The target is a TlpA family protein disulfide reductase from Sphaerotilaceae, a relative of thioredoxin. The sequence used here may cover just one domain.

Target sequence: MKDEQRRRALLALAGLMTLAPAQAASDDPSAPERVATDAPLGQTLDGKPVRLADFAGQPVIAFFWASWCPYCRNEMPVLENLQAKLGDRLRVVAINVEERAVFRKVQRALADTSRLFHTYDPGEVSAKALAKPSSVPYTLLLRGDGSVAASQKGWGENSVAFIVKHVNAVLAEAKQIKG

Starting minibinder, 67 residues: MSKKEKEVAKLLKELDKAFKKFLKNHPDDESMTKKYEYVKEFSEKEPLDLFDPKMLRIFIDYIKDKQ

The predicted pose of the binder on its target:
């Protein structure tokens, strides 16, 4: 057996490099410049598809997360605060990457406290359409026209400032256009 | 350890057992192997109070249902 244990250890190490915990936020250099204006953002528990176009041209944060991911839970309060302060000027869609059975329990656990729009992503349809990397958390700031204003892989010391900076920039653009 | 850290430590011990039993029954499940390694590495390197006990309980119950 030593060879089999060594092979499993080697596969585990290779897997760790692809799923390594996000220690610091960084731009995603492979993020697309644009997604489709009807880009999928997951679906509700009862199977209703949710799309970027559903949000009437508002900026959208697409936030991919999982229940087993502690850094994702650290990001969530920041996003809750943004949603509460900004109201209709921003929509945060929290896309759970887990199976429906987990999402159902998560949605129930968060029902009384969360202001975010919760979806899950069966078949990884949203993840593929938004070119999500393999790790969580992953955060995309999307304009209503599908252009990507910012992307963030992981969570760390500078993440709050990063998110706030880019959200403010997008909102300033919207104010200029409306006049 | 704080009370929350003691609670998380108990949940992580339960989760470790659940991961191991699942992976014994499903040795080729790469996705679950990666999750196990992530949680194990995180728990060894980071403060335990970064874990959410409610989310841990949800995930533990899920793994137990799939064993």
């Amino acid at each position: 057996m030593k060879d089999e244990q060594r092979r499993r250890a080697l596969l585990a190490l290779a897997g760790l490099m692809t799923l390594a915990p996000a220690q610091a936020a960084s731009d995603d250099p492979s993020a697309p410049e644009r997604v489709a204006t009807d880009a999928p953002l997951g679906q509700t528990l009862d199977g209703k598809p949710v799309r970027l176009a559903d949000f009437a041209g508002q900026p959208v944060i697409a936030f991919f997360w999982a229940s087993w991911c502690p850094y994702c839970r650290n990001e969530m309060p920041v996003l809750e605060n943004l949603q509460a302060k900004l109201g209709d000027r921003l929509r945060v869609v929290a896309i759970n990457v887990e199976e429906r059975a987990v999402f159902r329990k998560v949605q129930r656990a968060l029902a009384d406290t969360s202001r975010l729009f919760h979806t899950y992503d069966p078949g990884e349809v949203s993840a593929k359409a938004l070119a999500k990397p393999s790790s969580v958390p992953y955060t995309l700031l999307l304009r209503g026209d599908g252009s990507v204003a910012a992307s963030q892989k992981g969570w760390g010391e500078n993440s709050v400032a990063f998110i706030v900076k880019h959200v403010n920039a997008v909102l300033a653009e919207a104010k200029q256009i409306k006049g | 350890m704080s009370k929350k850290e003691k609670e998380v430590a108990k949940l992580l011990k339960e989760l470790d057992k659940a991961f191991k039993k699942f992976l014994k029954n499903h040795p080729d499940d790469e996705s679950m192997t990666k999750k196990y390694e992530y949680v194990k590495e995180f728990s060894e390197k980071e403060p335990l109070d970064l874990f959410d006990p409610k989310m841990l309980r949800i995930f533990i119950d899920y793994i137990k249902d799939k064993q």

The site centers on the target's W68, P70, Y71 and R73, where a loop runs into a helix, and extends to a second helix carrying V102, K105 and V106. All structures and outcomes here come from computational prediction and scoring of the interface, not from measurement. Each candidate is built from, and compared with, the best design so far, called the reference.

### F42→L

Problem: Binder F42, in helix 2, packs against target P70 and Y71. What does leucine do here?

Solution: Predicted affinity increases, and this candidate becomes the reference. L42 keeps both contacts and adds target P21, while binder L50 now reaches P70 and Y71. The smaller side chain may let its neighbor settle closer.

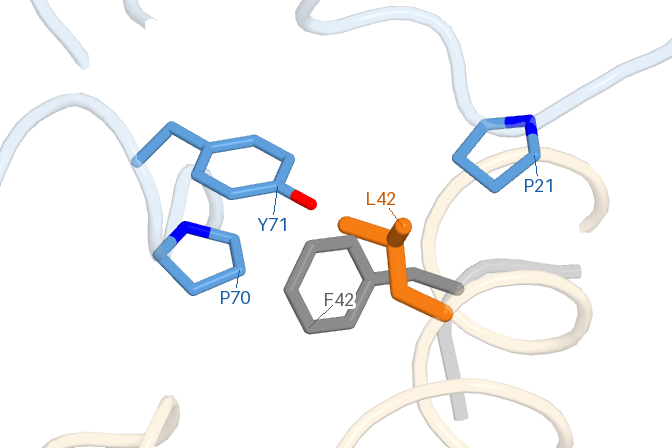
F42→L beside target P21, P70 and Y71, with the old side chain gray, the new one orange and target residues blue. These views use one predicted model apiece and draw its polar contacts as dashes; a bond that most other predictions lack is treated as absent in the text.

### Y38→L and D61→Y

Problem: Binder Y38, in helix 2, rests on target W68 and P70, while D61 in helix 3 grazes target K105. What follows from leucine at 38 and tyrosine at 61?

Solution: The candidate is predicted to bind far more weakly. It has no reliable pose, and either substitution could be responsible.

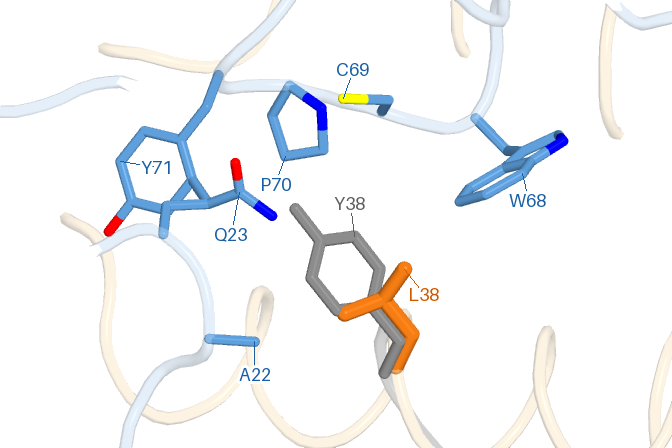
Y38→L overlaid on the reference pose, near target W68, P70 and Y71.

### Y38→L and F51→M

Problem: What if Y38→L is paired with methionine at binder F51, a loop residue touching target P70?

Solution: Predicted affinity falls sharply, again without a dependable pose. Removing two rings from around P70 may cost too much packing, though their effects cannot be separated.

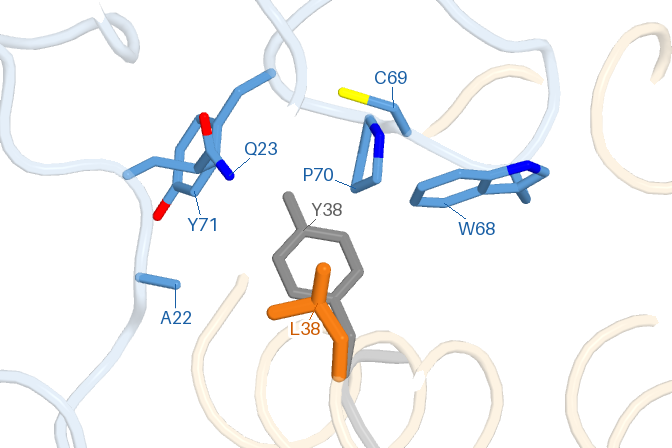
Y38→L on the reference pose, with target W68, C69 and P70.

### Y38→K

Problem: Can lysine alone take over from binder Y38 against target W68 and P70?

Solution: The substitution is predicted to be strongly deleterious. K38 makes no stable contact with the target. A flexible, charged chain is probably a poor match for these rings.

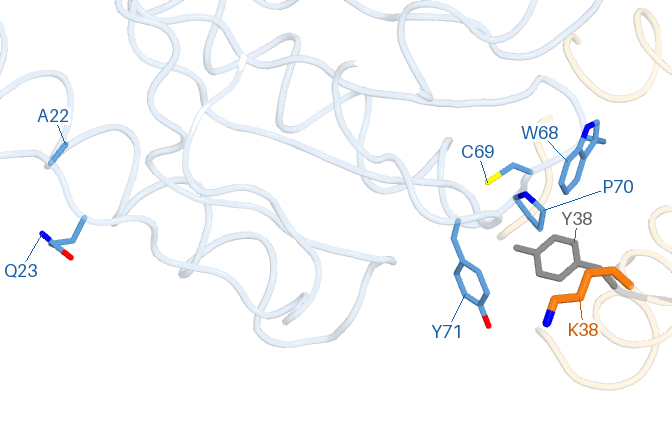
Y38→K near target W68, P70 and Y71.

### E46→N and D52→V

Problem: In the binder's loop, E46 hydrogen-bonds to target Y71 and D52 forms a salt bridge with target R73. How do asparagine and valine fare in their places?

Solution: The modelled interface deteriorates severely, leaving the pose uncertain. Valine cannot form a salt bridge and asparagine has less reach than glutamate, so both may contribute.

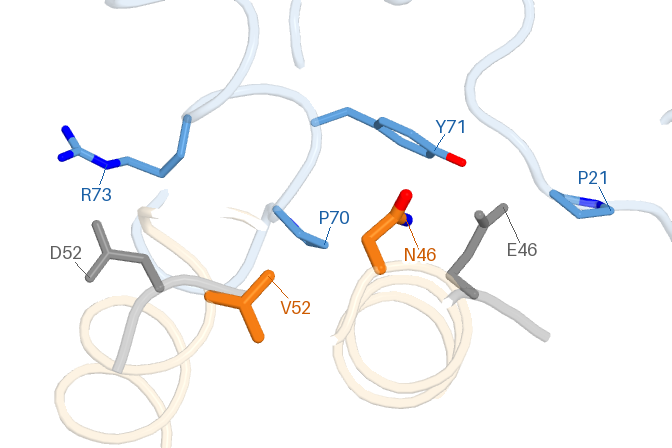
E46→N and D52→V overlaid on the reference pose, near target Y71 and R73.

### F51→Y

Problem: Binder F51 lies against target P70. What does adding a hydroxyl do?

Solution: It is predicted to diminish binding greatly. Y51 still touches P70, but the binder shifts: its V39 and L42 meet target W68, while Y38 and L42 leave P70. The hydroxyl may not fit the original arrangement.

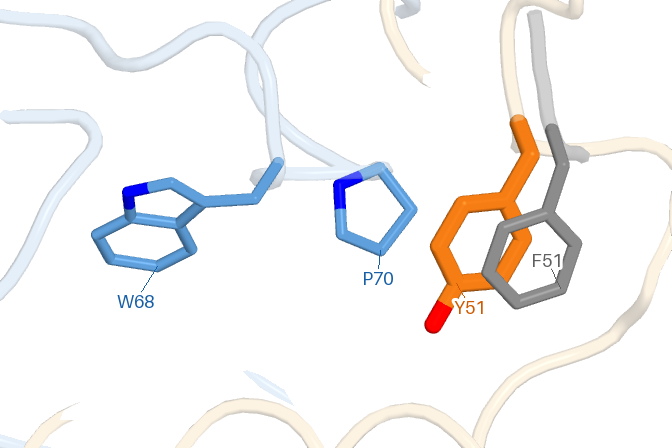
F51→Y beside target W68 and P70.

### Y38→W

Problem: Binder Y38 covers target W68 and P70. How does the larger ring system of tryptophan compare?

Solution: Predicted affinity decreases steeply, even though W38 keeps both contacts and adds target C69 and Y71. Binder K4 comes near the similarly charged target R73, which may hurt, but the contacts do not fully explain the loss.

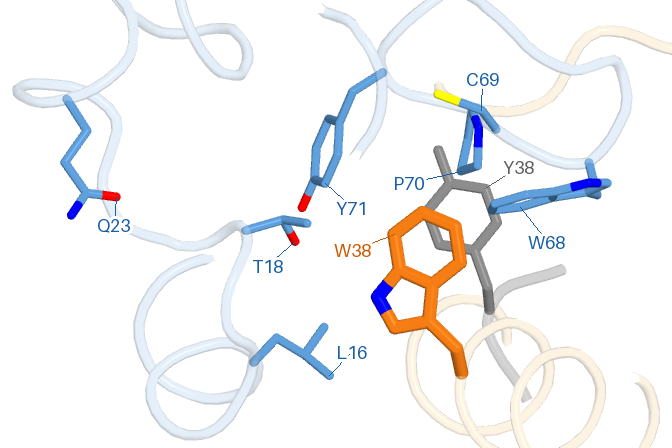
Y38→W among target W68, C69, P70 and Y71.

### Y38→S and E41→Y

Problem: Serine replaces binder Y38 over target W68 and P70, and tyrosine replaces nearby E41, which brushes target L19 and P21. What results?

Solution: Binding is predicted to be much weaker, and no clear pose emerges. Losing Y38 is a plausible cause, given the other variants there, but E41→Y is untested alone.

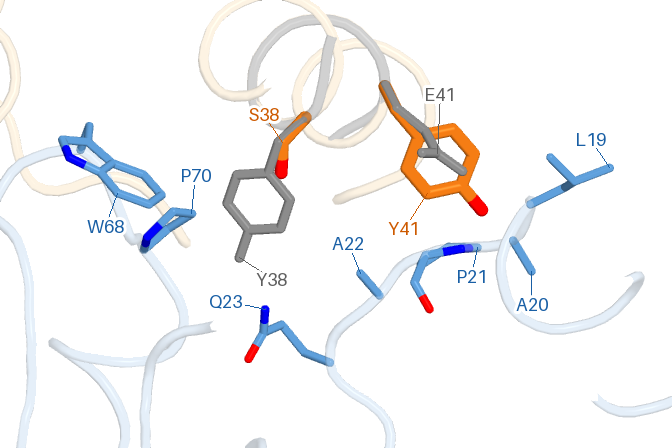
Y38→S and E41→Y on the reference pose, near target L19, P21, W68 and P70.

### K35→T

Problem: Binder K35, in helix 2, packs on target W68. Can threonine do the same job?

Solution: The modelled interface deteriorates markedly. T35 still touches W68 and binder V39 joins it, but binder Y38 loses target P70. Lysine's long chain may help position this helix.

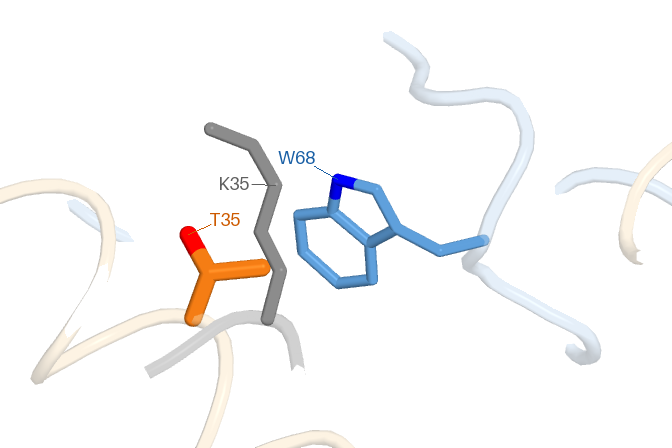
K35→T beside target W68.

### L50→V

Problem: Binder L50, in the loop, contacts target P70 and Y71. What happens with valine?

Solution: The candidate is predicted to bind more weakly. V50 only skims P70, probably because it is a carbon shorter.

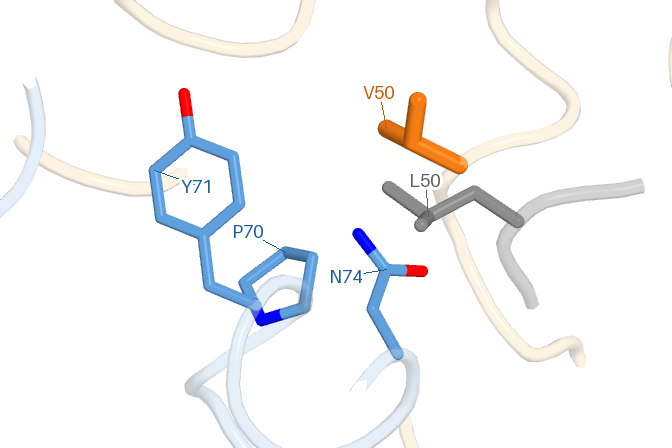
L50→V near target P70, Y71 and N74.

### E46→M

Problem: Binder E46 hydrogen-bonds to target Y71. How does nonpolar methionine compare?

Solution: Predicted affinity drops substantially. M46 packs on target P70 and Y71, but the hydrogen bond is gone, binder L50 loses both those residues, and binder Y38 loses P70. The new packing seems to come at the expense of existing contacts.

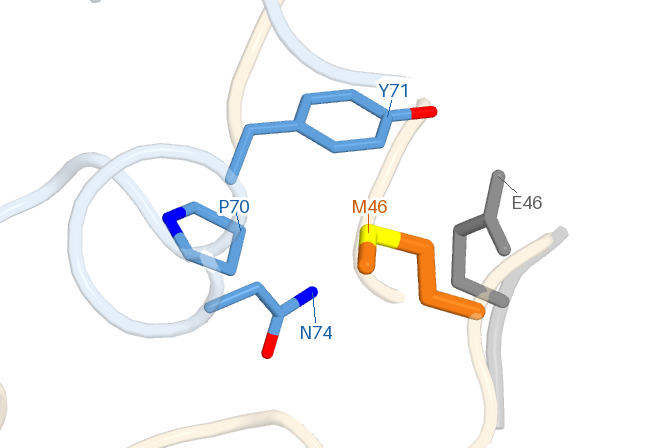
E46→M near target P70 and Y71, with the old binder overlaid on the new pose.

### D52→T and I58→F

Problem: Binder D52 pairs with target R73, and I58 in helix 3 packs on target K105 and V106. What do threonine at 52 and phenylalanine at 58 bring?

Solution: Together they are predicted to be highly deleterious, with no trustworthy pose. Lost charge pairing, crowding by the new ring, or both could be the cause.

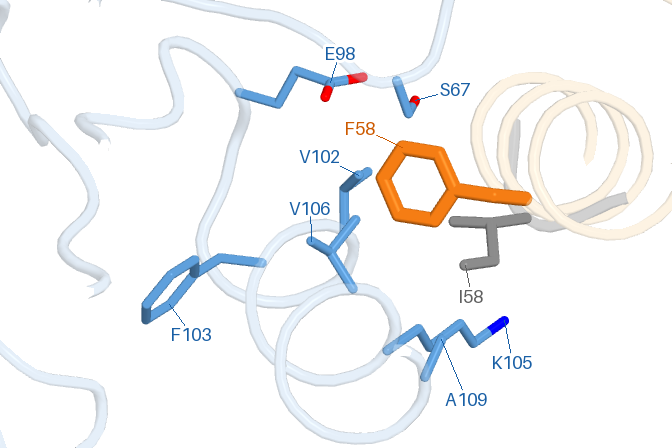
I58→F overlaid on the reference pose, near target V102, K105 and V106.

### Y62→D

Problem: Binder Y62, in helix 3, hydrogen-bonds to target E99 and packs on it and V102. What does aspartate do?

Solution: The substitution is predicted to boost binding and is carried forward. D62 keeps the V102 contact, and binder V39 gains target W68. Yet the hydrogen bond is lost and D62 sits near E99, another negative charge, so the contacts offer no clear explanation.

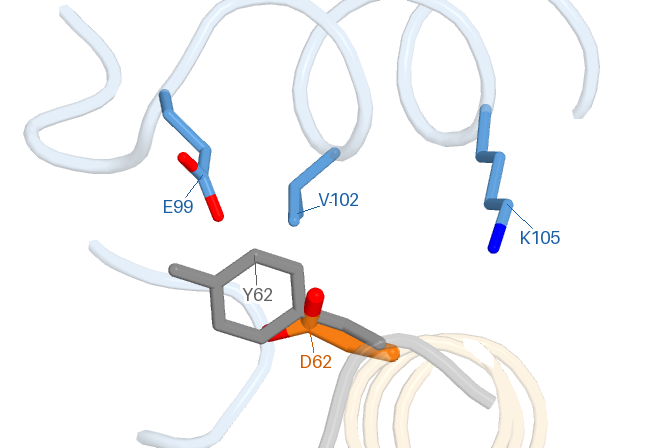
Y62→D near target E99, V102 and K105.

### K35→L

Problem: How does leucine serve in place of binder K35 against target W68?

Solution: The candidate is predicted to bind much more weakly. L35 touches W68, but the pose moves and binder L42 loses target Y71. As with threonine, contact alone seems insufficient; lysine's length or its charge beside the aromatic ring may matter.

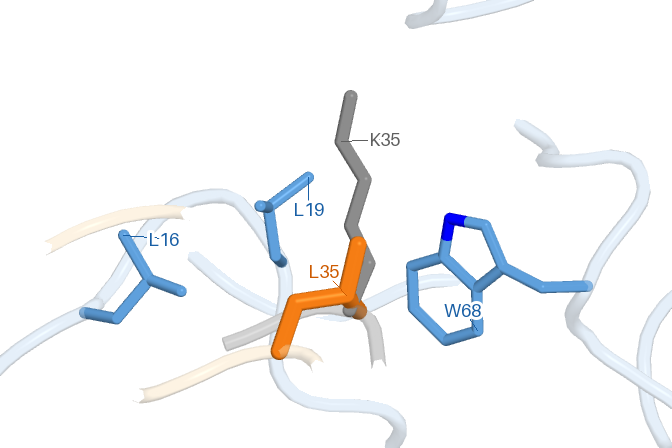
K35→L near target L16, L19 and W68, with the old binder overlaid on the new pose.

### K34→S and L42→Y

Problem: In helix 2, binder K34 has no lasting target contact, while L42 packs on target P70 and Y71. What comes of serine at 34 and tyrosine at 42?

Solution: The modelled interface improves, and both substitutions enter the reference. Y42 keeps P70 and Y71, and also packs on and hydrogen-bonds to target N74. The pose shifts: binder Y38 gains target C69 and Y71, V39 moves from W68 to P70, and L50 loses its contacts.

Tyrosine's hydroxyl could explain why a ring suits a position where leucine outdid phenylalanine. S34 makes no stable contact, but it may share the credit.

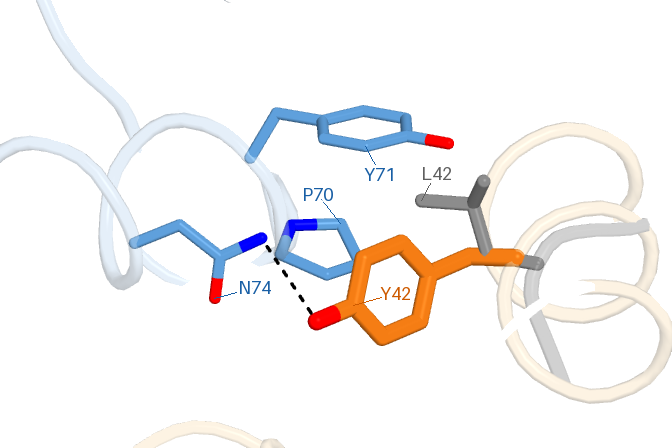
L42→Y beside target P70, Y71 and N74, with the old binder overlaid on the new pose.

### M55→Q

Problem: Binder M55, in helix 3, nestles among target W65, S67, R73 and L110. How does similarly sized glutamine fare?

Solution: Predicted affinity decreases sharply. Q55 retains only R73 and binder Y42 loses target N74, despite new contacts from binder I58 and D61. A polar amide probably suits this partly hydrophobic pocket poorly.

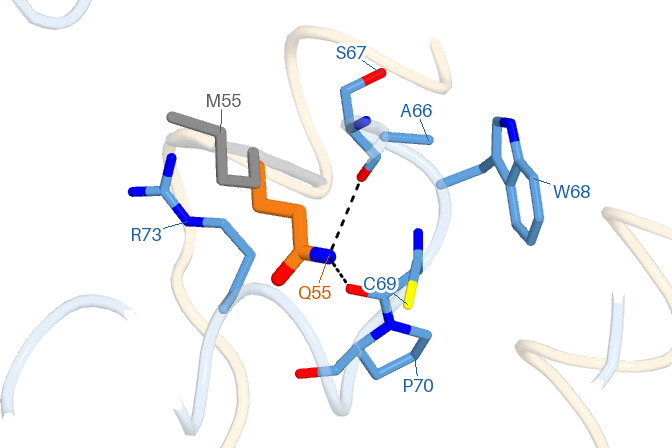
M55→Q near target S67, W68 and R73, with the old binder overlaid on the new pose.

### Y42→G

Problem: Binder Y42 engages target P70, Y71 and N74. What happens without its side chain?

Solution: The change is predicted to diminish binding severely. G42 holds no contact and the pose shifts. The lost packing and hydrogen bond are likely causes, and glycine may also loosen the helix.

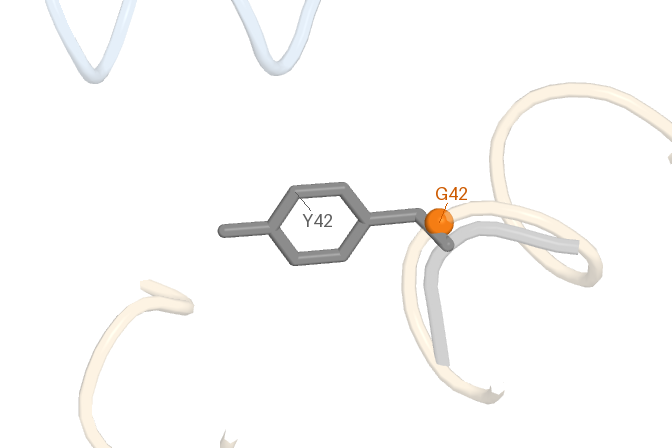
Y42→G with the old binder overlaid on the new pose, and no target residue near enough to draw.

### What the predictions favor

The best design carries K34→S, F42→Y and Y62→D. It has a confidently modelled interface and is predicted to bind far more tightly than the starting design.

Final sequence: MSKKEKEVAKLLKELDKAFKKFLKNHPDDESMTSKYEYVKEYSEKEPLDLFDPKMLRIFIDDIKDKQ

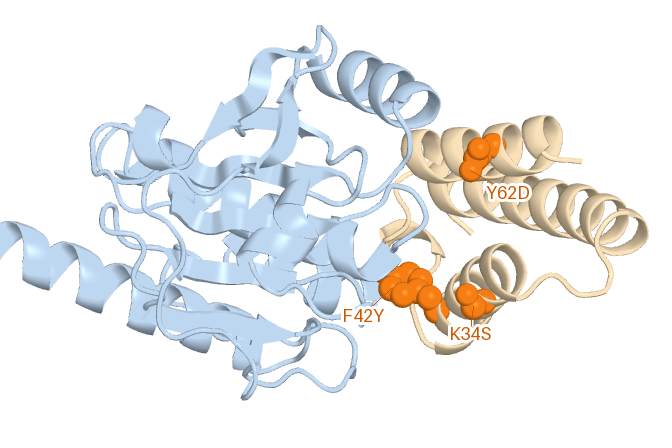
The final complex, with the target pale blue, the binder pale orange and side chains that differ from the start as orange spheres.

The predictions favor close packing around the target's W68, P70 and Y71. On the binder, that means a long lysine at 35, tyrosine at 38, phenylalanine at 51 and, at 42, a tyrosine that also hydrogen-bonds to target N74. Hydrophobic M55 fills the pocket by target W65 and L110, while I58 lies on target K105 and V106.

Acidic binder residues supply polar contacts: E46 with target Y71 and D52 with target R73, although D52 is only ever changed alongside another residue. Binder D65 and K66, both untested, form salt bridges with target K105 and E99. Aspartate is preferred to tyrosine at binder 62, for unclear reasons.

The models argue against replacing binder Y38, even with a larger ring, and against shortening K35, adding a hydroxyl to F51, making E46 nonpolar, making M55 polar or stripping the side chain from position 42.